# Designing a minibinder for a Vibrio acyl-CoA synthetase

The target was an acyl-CoA synthetase from Vibrio, possibly just one domain of it.

Target sequence: MKRLITLTSTMLLATSAFASSFVNISGEQNISAGSFDSKTAAYEAGFNLKDSMQDMSQAERKNEFATLGYSHVGDIKLDDFKVKVEEYASNRGEVKYRSILNFDYQFKAKQKD

Starting binder sequence: SRLERELERATERGIRQGLNPYQIILIAKDIMKKLGSKRSTRYAWRIIRRVKQRVQRRQRQQQ

Computed backbone of the complex, before any changes:
């Protein structure tokens, strides 16, 4: 009789613990929007990319963001967008500007076994 | 449609040139603007996803 009671209690506790365990995953990412001859063009391209990313569906977000090691991936939230412009020169006197979109991402998921 | 065909062609060219999807979406938006389209950027993302999947399937079939 004790074996049946012990098995039932153990199964309920183990099931409840795993069934309620989603983890919050967050990170930071940089994406290049290209290189330009002026800061104005670089900023414009970065914000154009930001606007485009805000229009991604969850299906496209899940297709483009790596969720390696997770299952039951929830909606991917993107926030805290910043456009960064980096000045560089590959040739003397030829200055260029790299546009970089920086943002945070977050989603809920289960860890894969 | 003409817009759909133009976006598909641009996406396929971009993939062959090694562009990432974030570069391709900017090209797609320029095309939509030039053609006077009222379609959303989400439409362009859907086309990009569809073309990427199609290209991947063709590459597997040719092996």
């Amino acid at each position: 009789m004790k074996r049946l009671i012990t098995l039932t209690s153990t199964m309920l506790l183990a099931t409840s613990a795993f069934a309620s365990s989603f983890v919050n995953i967050s990170g930071e990412q940089n994406i290049s929007a290209g290189s330009f001859d002026s800061k104005t063009a670089a900023y414009e391209a970065g914000f154009n990319l930001k606007d485009s990313m805000q229009d991604m569906s969850q299906a496209e977000r899940k297709n483009e963001f790596a969720t390696l090691g997770y299952s039951h991936v929830g909606d991917i939230k993107l926030d805290d967008f910043k456009v960064k412009v980096e000045e560089y020169a590959s040739n003397r006197g030829e200055v260029k500007y790299r546009s970089i979109l920086n943002f945070d991402y977050q989603f809920k998921a289960k860890q894969k076994d | 449609s003409r817009l759909e065909r133009e976006l598909e062609r641009a996406t396929e060219r971009g993939i062959r040139q090694g562009l990432n999807p974030y570069q391709i979406i900017l090209i797609a938006k320029d095309i939509m603007k030039k053609l006077g389209s009222k379609r959303s950027t989400r439409y362009a993302w859907r086309i990009i996803r569809r073309v990427k999947q199609r290209v991947q399937r063709r590459q597997r079939q040719q092996q």

All the structures and binding outcomes here were predicted by computer, and none was measured in an experiment.

## Round 1: R42Q

We began with R42Q, in the binder's third helix, and the change was predicted to be neutral. The arginine had hydrogen-bonded to the backbone of target D55 and rested against target S57, whereas the shorter glutamine only grazed them. Those contacts apparently counted for little in this design. The starting sequence remained our baseline, the best design so far.

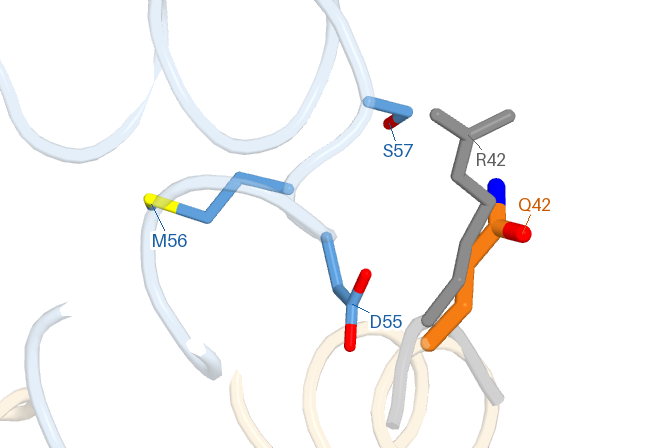
R42Q is shown with target D55, M56 and S57, with the old side chain gray, the new one orange and target residues blue, as in all the close-ups. In every panel, a dashed line is a polar contact in that particular model; a bond that most other predictions lack is treated as absent in the text.

## Round 2: W45V

W45V, one turn along the same helix, was predicted to diminish binding. The tryptophan had lain against target S52, M56 and E60 and donated a hydrogen bond to the backbone of S52. With valine, the binder could not be placed reliably. A small branched side chain offers neither a broad ring nor a donor, and either loss might have mattered. We kept W45.

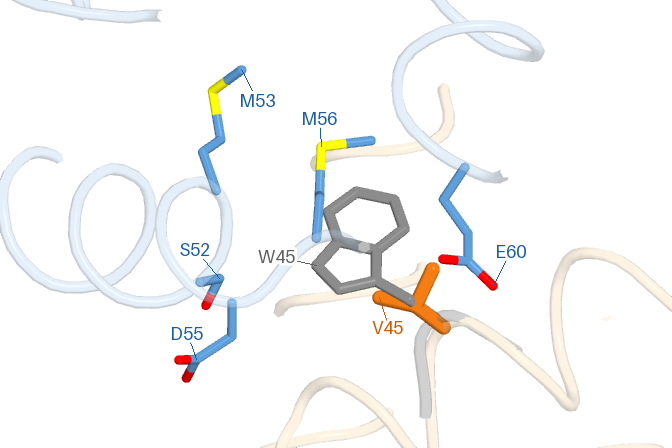
W45V, laid onto the earlier design's pose, is shown with target S52, M53, D55, M56 and E60.

## Round 3: W45M

With W45M, predicted affinity was lower than the baseline's, and again the binding pose was uncertain. Methionine is longer and more flexible than valine, but it has no flat face and no NH to offer target S52. Hydrophobic reach alone seemed insufficient, and the tryptophan stayed.

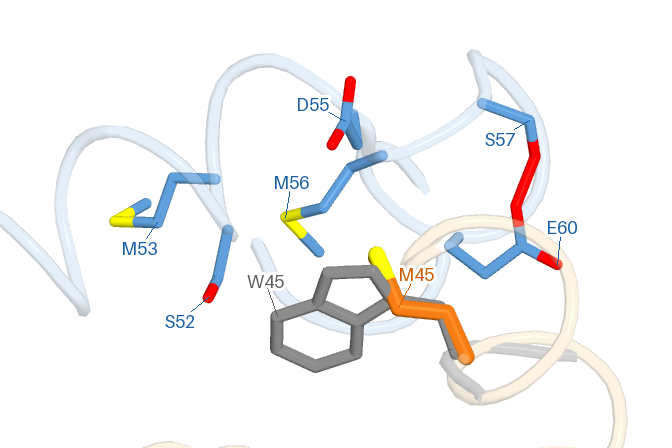
W45M, laid onto the earlier design's pose, is shown with target S52, M53, D55, M56, S57 and E60.

## Round 4: Y22F

Turning to the binder's second helix, Y22F came out ahead in the prediction. The tyrosine had sat against a hydrophobic patch made of target I31, L49 and M53. Phenylalanine kept those neighbors and also reached target M56 and E64. Without the hydroxyl, the ring may have settled more closely into this greasy surface. The F22 design became the baseline.

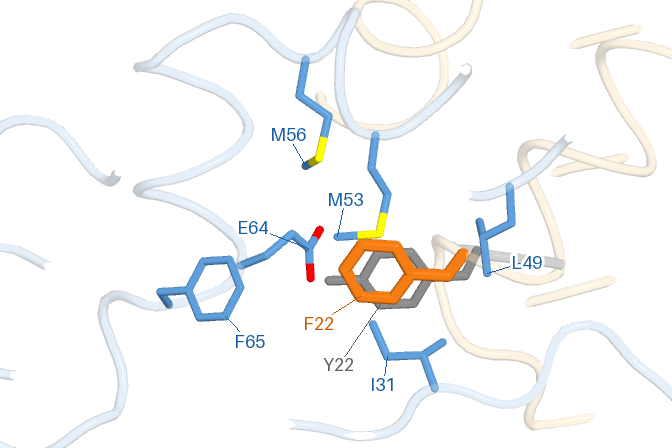
Y22F is shown with target I31, L49, M53, M56, E64 and F65.

## Round 5: Q23E

Next door, Q23E was expected to hurt. The glutamine had just brushed target S32, and the glutamate just brushed target R3 and L4. Elsewhere, binder F22 lost contact with target E64, and binder L26 with target A33. The cost may have come from a shift in the helix's seating, since position 23 itself did so little. Q23 was retained.

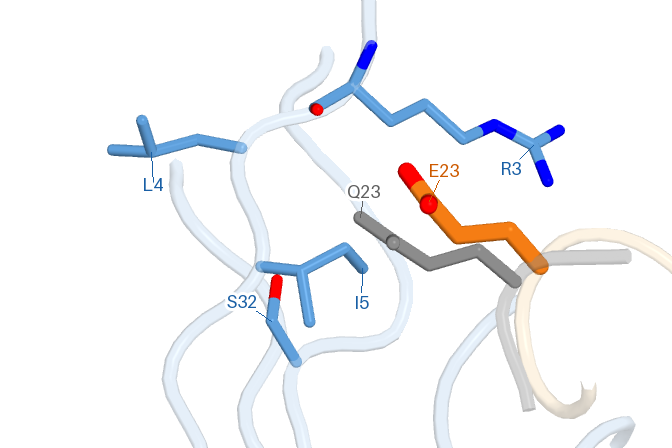
Q23E is shown with target R3, L4, I5 and S32.

## Round 6: L19M

L19M, in the loop before the second helix, left predicted binding about where it was. Neither side chain made lasting contact with the target, so exchanging one hydrophobic residue for another probably had little to disturb. The baseline stood.

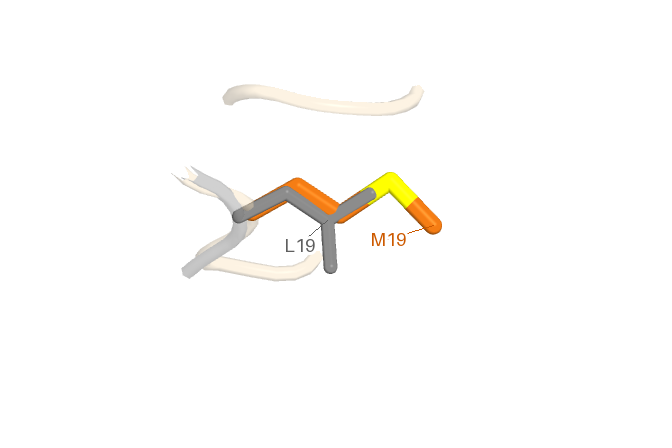
L19M is shown with no target residue close enough to be drawn.

## Round 7: I24L

I24L, in the second helix, was predicted to be strongly deleterious. The isoleucine had made no stable contact with the target, yet the leucine variant had no dependable pose. Interface contacts did not explain this. Possibly I24 supported the binder's own fold, where moving a single branch can upset tight packing. We kept the isoleucine.

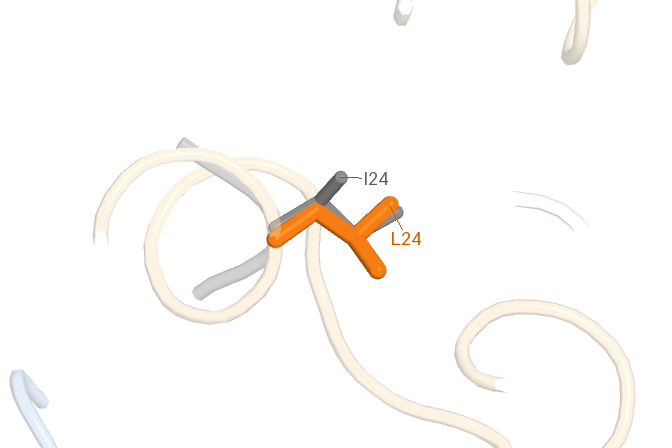
I24L is shown with no target residue near enough to appear.

## Round 8: P21V

Near the start of that helix, P21V was predicted to boost binding. Proline and valine both leaned on target E64, and binder R49 actually lost a salt bridge to target E60, so the contacts did not account for the gain. Valine restores a backbone NH and relaxes proline's constraint, which may have let the helix sit better. V21 joined F22 in the baseline.

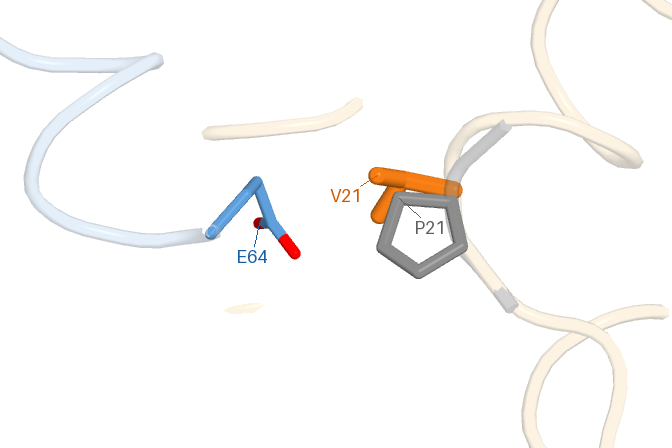
P21V is shown with target E64.

## Round 9: I25L

I25L came out far behind in the prediction. The isoleucine, midway along the second helix, had pressed against target S52, which leucine hardly reached. Binder F22 also lost target E64, and binder T41 lost target S52 and D55. Isoleucine branches nearer the backbone than leucine does, and that shape may have helped seat both helices at once. I25 stayed.

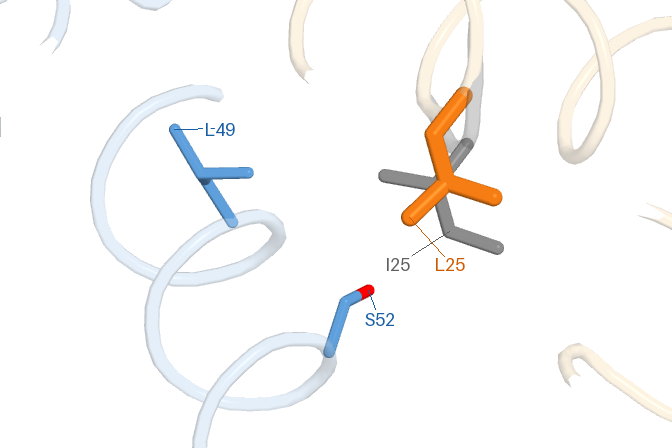
I25L is shown with target L49 and S52.

## Round 10: L19M

L19M, now made on the baseline carrying V21, was predicted to be neutral. The loop residue again stayed clear of the target. Binder F22 lost its contact with target E64, which suggested that this contact could go without much consequence. We kept the leucine.

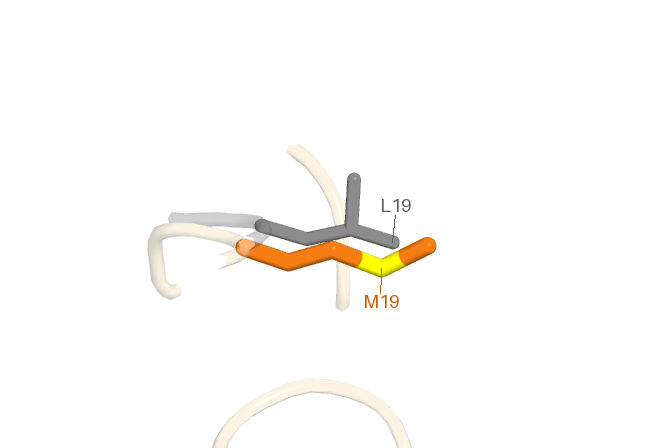
L19M is shown in the V21 design, with no target residue within drawing range.

## Round 11: F22H

For F22H, predicted affinity was much lower. The phenylalanine had been nestled among target I31, L49, M53, M56, E64 and F65, while the histidine variant gave no trustworthy pose. Histidine is aromatic, but smaller and much more polar. Burying its nitrogens in a mostly hydrophobic patch would probably be costly, and F22 remained.

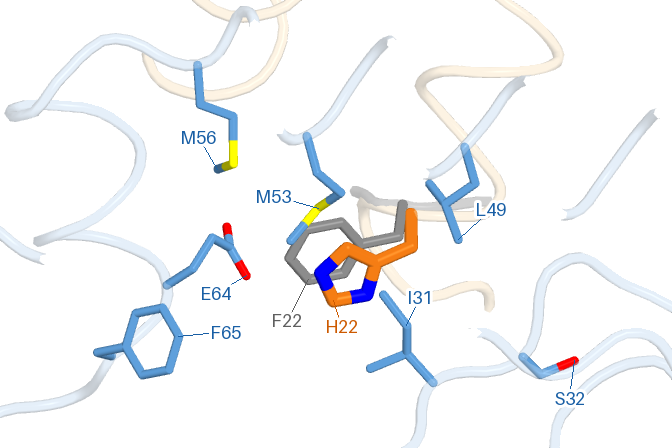
F22H is shown with target I31, S32, L49, M53, M56, E64 and F65.

## Round 12: W45F

W45F was predicted to diminish binding sharply. In this baseline, the tryptophan covered target S52, D55, M56 and E60 and still hydrogen-bonded to the backbone of S52. Phenylalanine left the binder's placement in doubt. An aromatic ring was apparently not enough, which pointed to the indole's larger area, its NH, or both. W45 was kept.

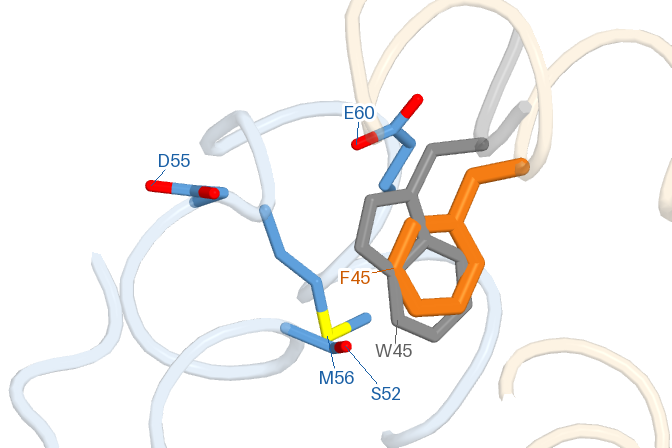
W45F is shown with target S52, D55, M56 and E60.

## Round 13: K29F

K29F, farther along the second helix, was expected to hurt a great deal. The lysine had lain against target N48 and hydrogen-bonded to both N48 and S52. No convincing pose emerged with phenylalanine. A rigid ring cannot donate those bonds, and it was probably a poor match for this polar spot. The lysine stayed.

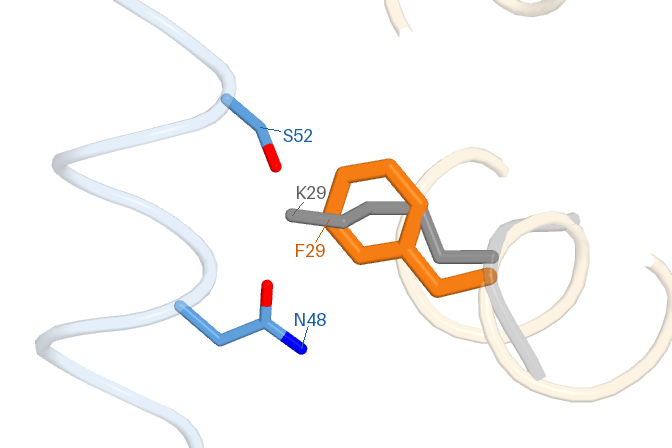
K29F, laid onto the earlier design's pose, is shown with target N48 and S52.

## Round 14: W45I

W45I fell far behind the baseline in the prediction, and its pose was unreliable. Like valine, methionine and phenylalanine, isoleucine is smaller than tryptophan and cannot hydrogen-bond through its side chain to target S52. Because every replacement gave up both features, we could not tell size and bonding apart. We held on to W45.

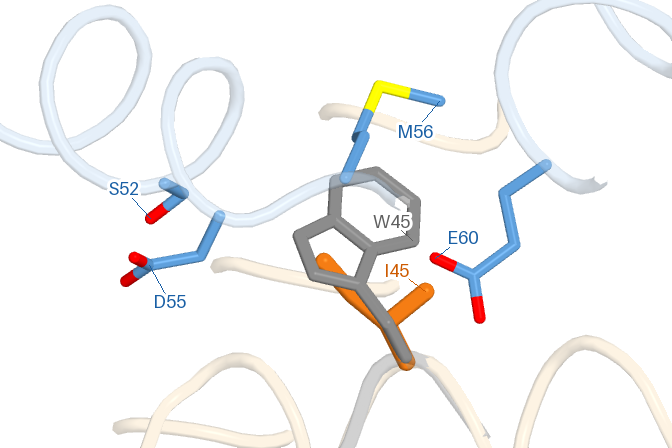
W45I, laid onto the earlier design's pose, is shown with target S52, D55, M56 and E60.

## Round 15: R49F

R49F, in the third helix, was predicted to be strongly beneficial. The arginine had only rested against target E60, whereas phenylalanine spread across target M56, E60, N63 and E64. Binder R42 also gained a salt bridge to target E60, and binder K52 a hydrogen bond to target N63.

Two nearby glutamates might seem to call for a positive charge. But their side chains have nonpolar stems, and together with the methionine these probably made a good shelf for a ring. F49 entered the baseline.

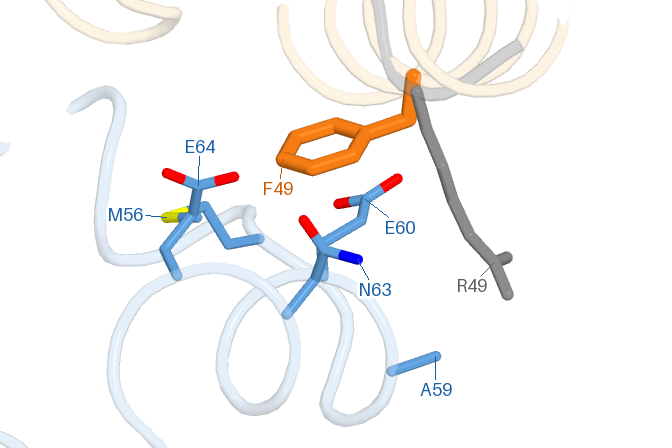
R49F is shown with target M56, A59, E60, N63 and E64.

## Round 16: F49E

At the same position, F49E was predicted to be deleterious. The glutamate touched target E60 and E64 and hydrogen-bonded to target N63, but it gave up M56 and put a negative charge close to that of E64. Binder F22 lost target E64, and binder K52 lost its bond to N63. Repulsion and reduced hydrophobic contact likely outweighed the new hydrogen bond, and F49 stayed.

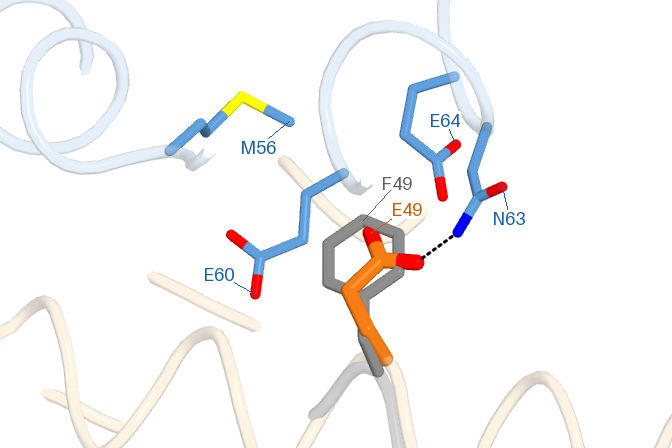
F49E is shown with target M56, E60, N63 and E64.

## Round 17: Q23E

Q23E, made on the baseline with V21 and F49, made no real difference to predicted affinity. Here the glutamine had no persistent target contact, and the glutamate lay against target I5. The neighboring contacts lost in round 5 were not lost this time, so the earlier penalty may have depended on the rest of the design. We kept Q23.

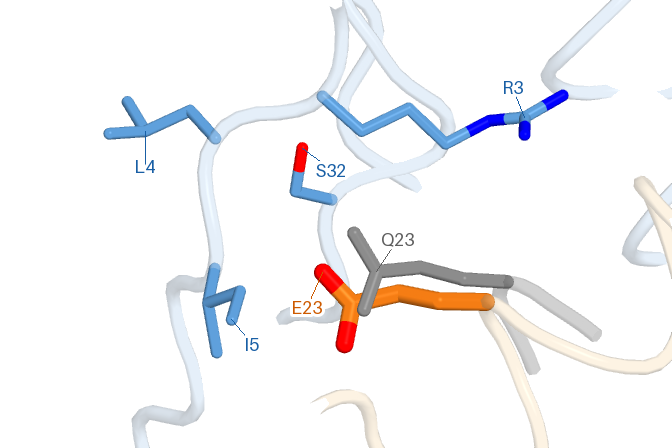
Q23E is shown in the F49 design with target R3, L4, I5 and S32.

## Round 18: L19F

L19F came out level with the baseline in the prediction. Even this larger side chain made no sustained contact with the target from the loop. Added hydrophobic bulk presumably needs a surface to land on, and L19 remained.

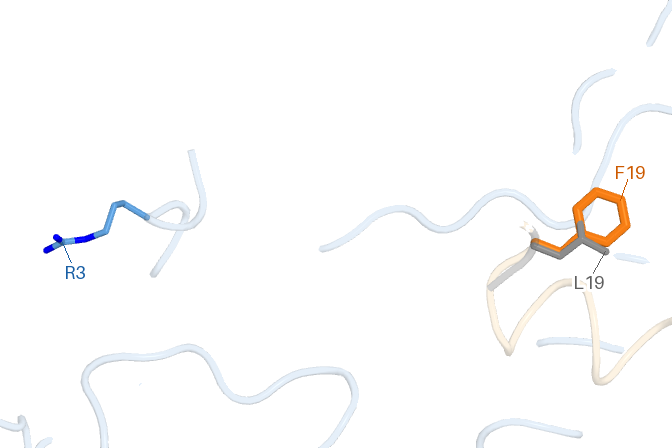
L19F is shown with target R3.

## Round 19: F22Y

F22Y, restoring the original tyrosine, was predicted to be neutral. The ring kept target I31, L49, M53 and M56 but no longer reached E64 or F65. Binder F49 and K52 both lost their contacts with target N63. Phenylalanine's advantage in round 4 therefore seemed to depend on context, perhaps because V21 or F49 now made the hydroxyl easier to accommodate. The baseline kept F22.

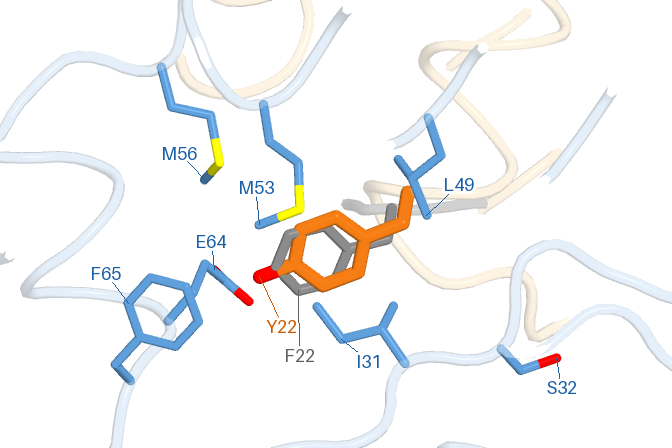
F22Y is shown with target I31, S32, L49, M53, M56, E64 and F65.

## The best design

The best design was the baseline from round 15, carrying P21V, Y22F and R49F. It came out far ahead of the starting binder in the prediction, and its interface was modelled with confidence.

Final binder sequence: SRLERELERATERGIRQGLNVFQIILIAKDIMKKLGSKRSTRYAWRIIFRVKQRVQRRQRQQQ

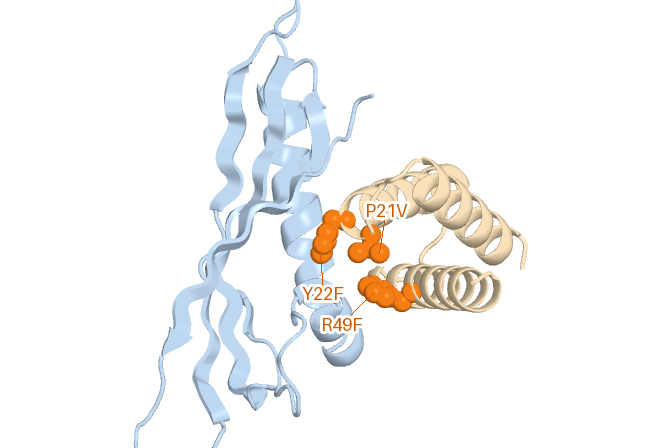
The whole final complex is shown with the target pale blue, the binder pale orange and the side chains that differ from the start as orange spheres.

## What this target wants from a binder

The predictions favored large aromatic residues at three binder positions, all touching target M56. Position 22 needed a largely nonpolar ring, phenylalanine or in the final setting tyrosine, for the patch around target I31, L49 and M53. Position 45 needed tryptophan, with its broad face and its bond to the backbone of target S52. Position 49 did best with phenylalanine across target M56, E60, N63 and E64.

Around those rings, the predictions favored binder V21 beside target E64, I25 against target S52, and K29 as a donor to target N48 and S52. Binder L26, T41 and K52 also made contacts, including K52's salt bridge to target E64, but were never varied. Binder R42 ended up paired with target E60, though glutamine had been tolerated there at the start. The changes at positions 19 and 23 offered no predicted gain.

The predictions argued against histidine at 22, a ring at 29, smaller hydrophobic residues at 45 and a negative charge at 49. They also strongly disfavored leucine for isoleucine at 24 or 25, so even a conservative change deserves caution, including at a position with no steady contact with the target.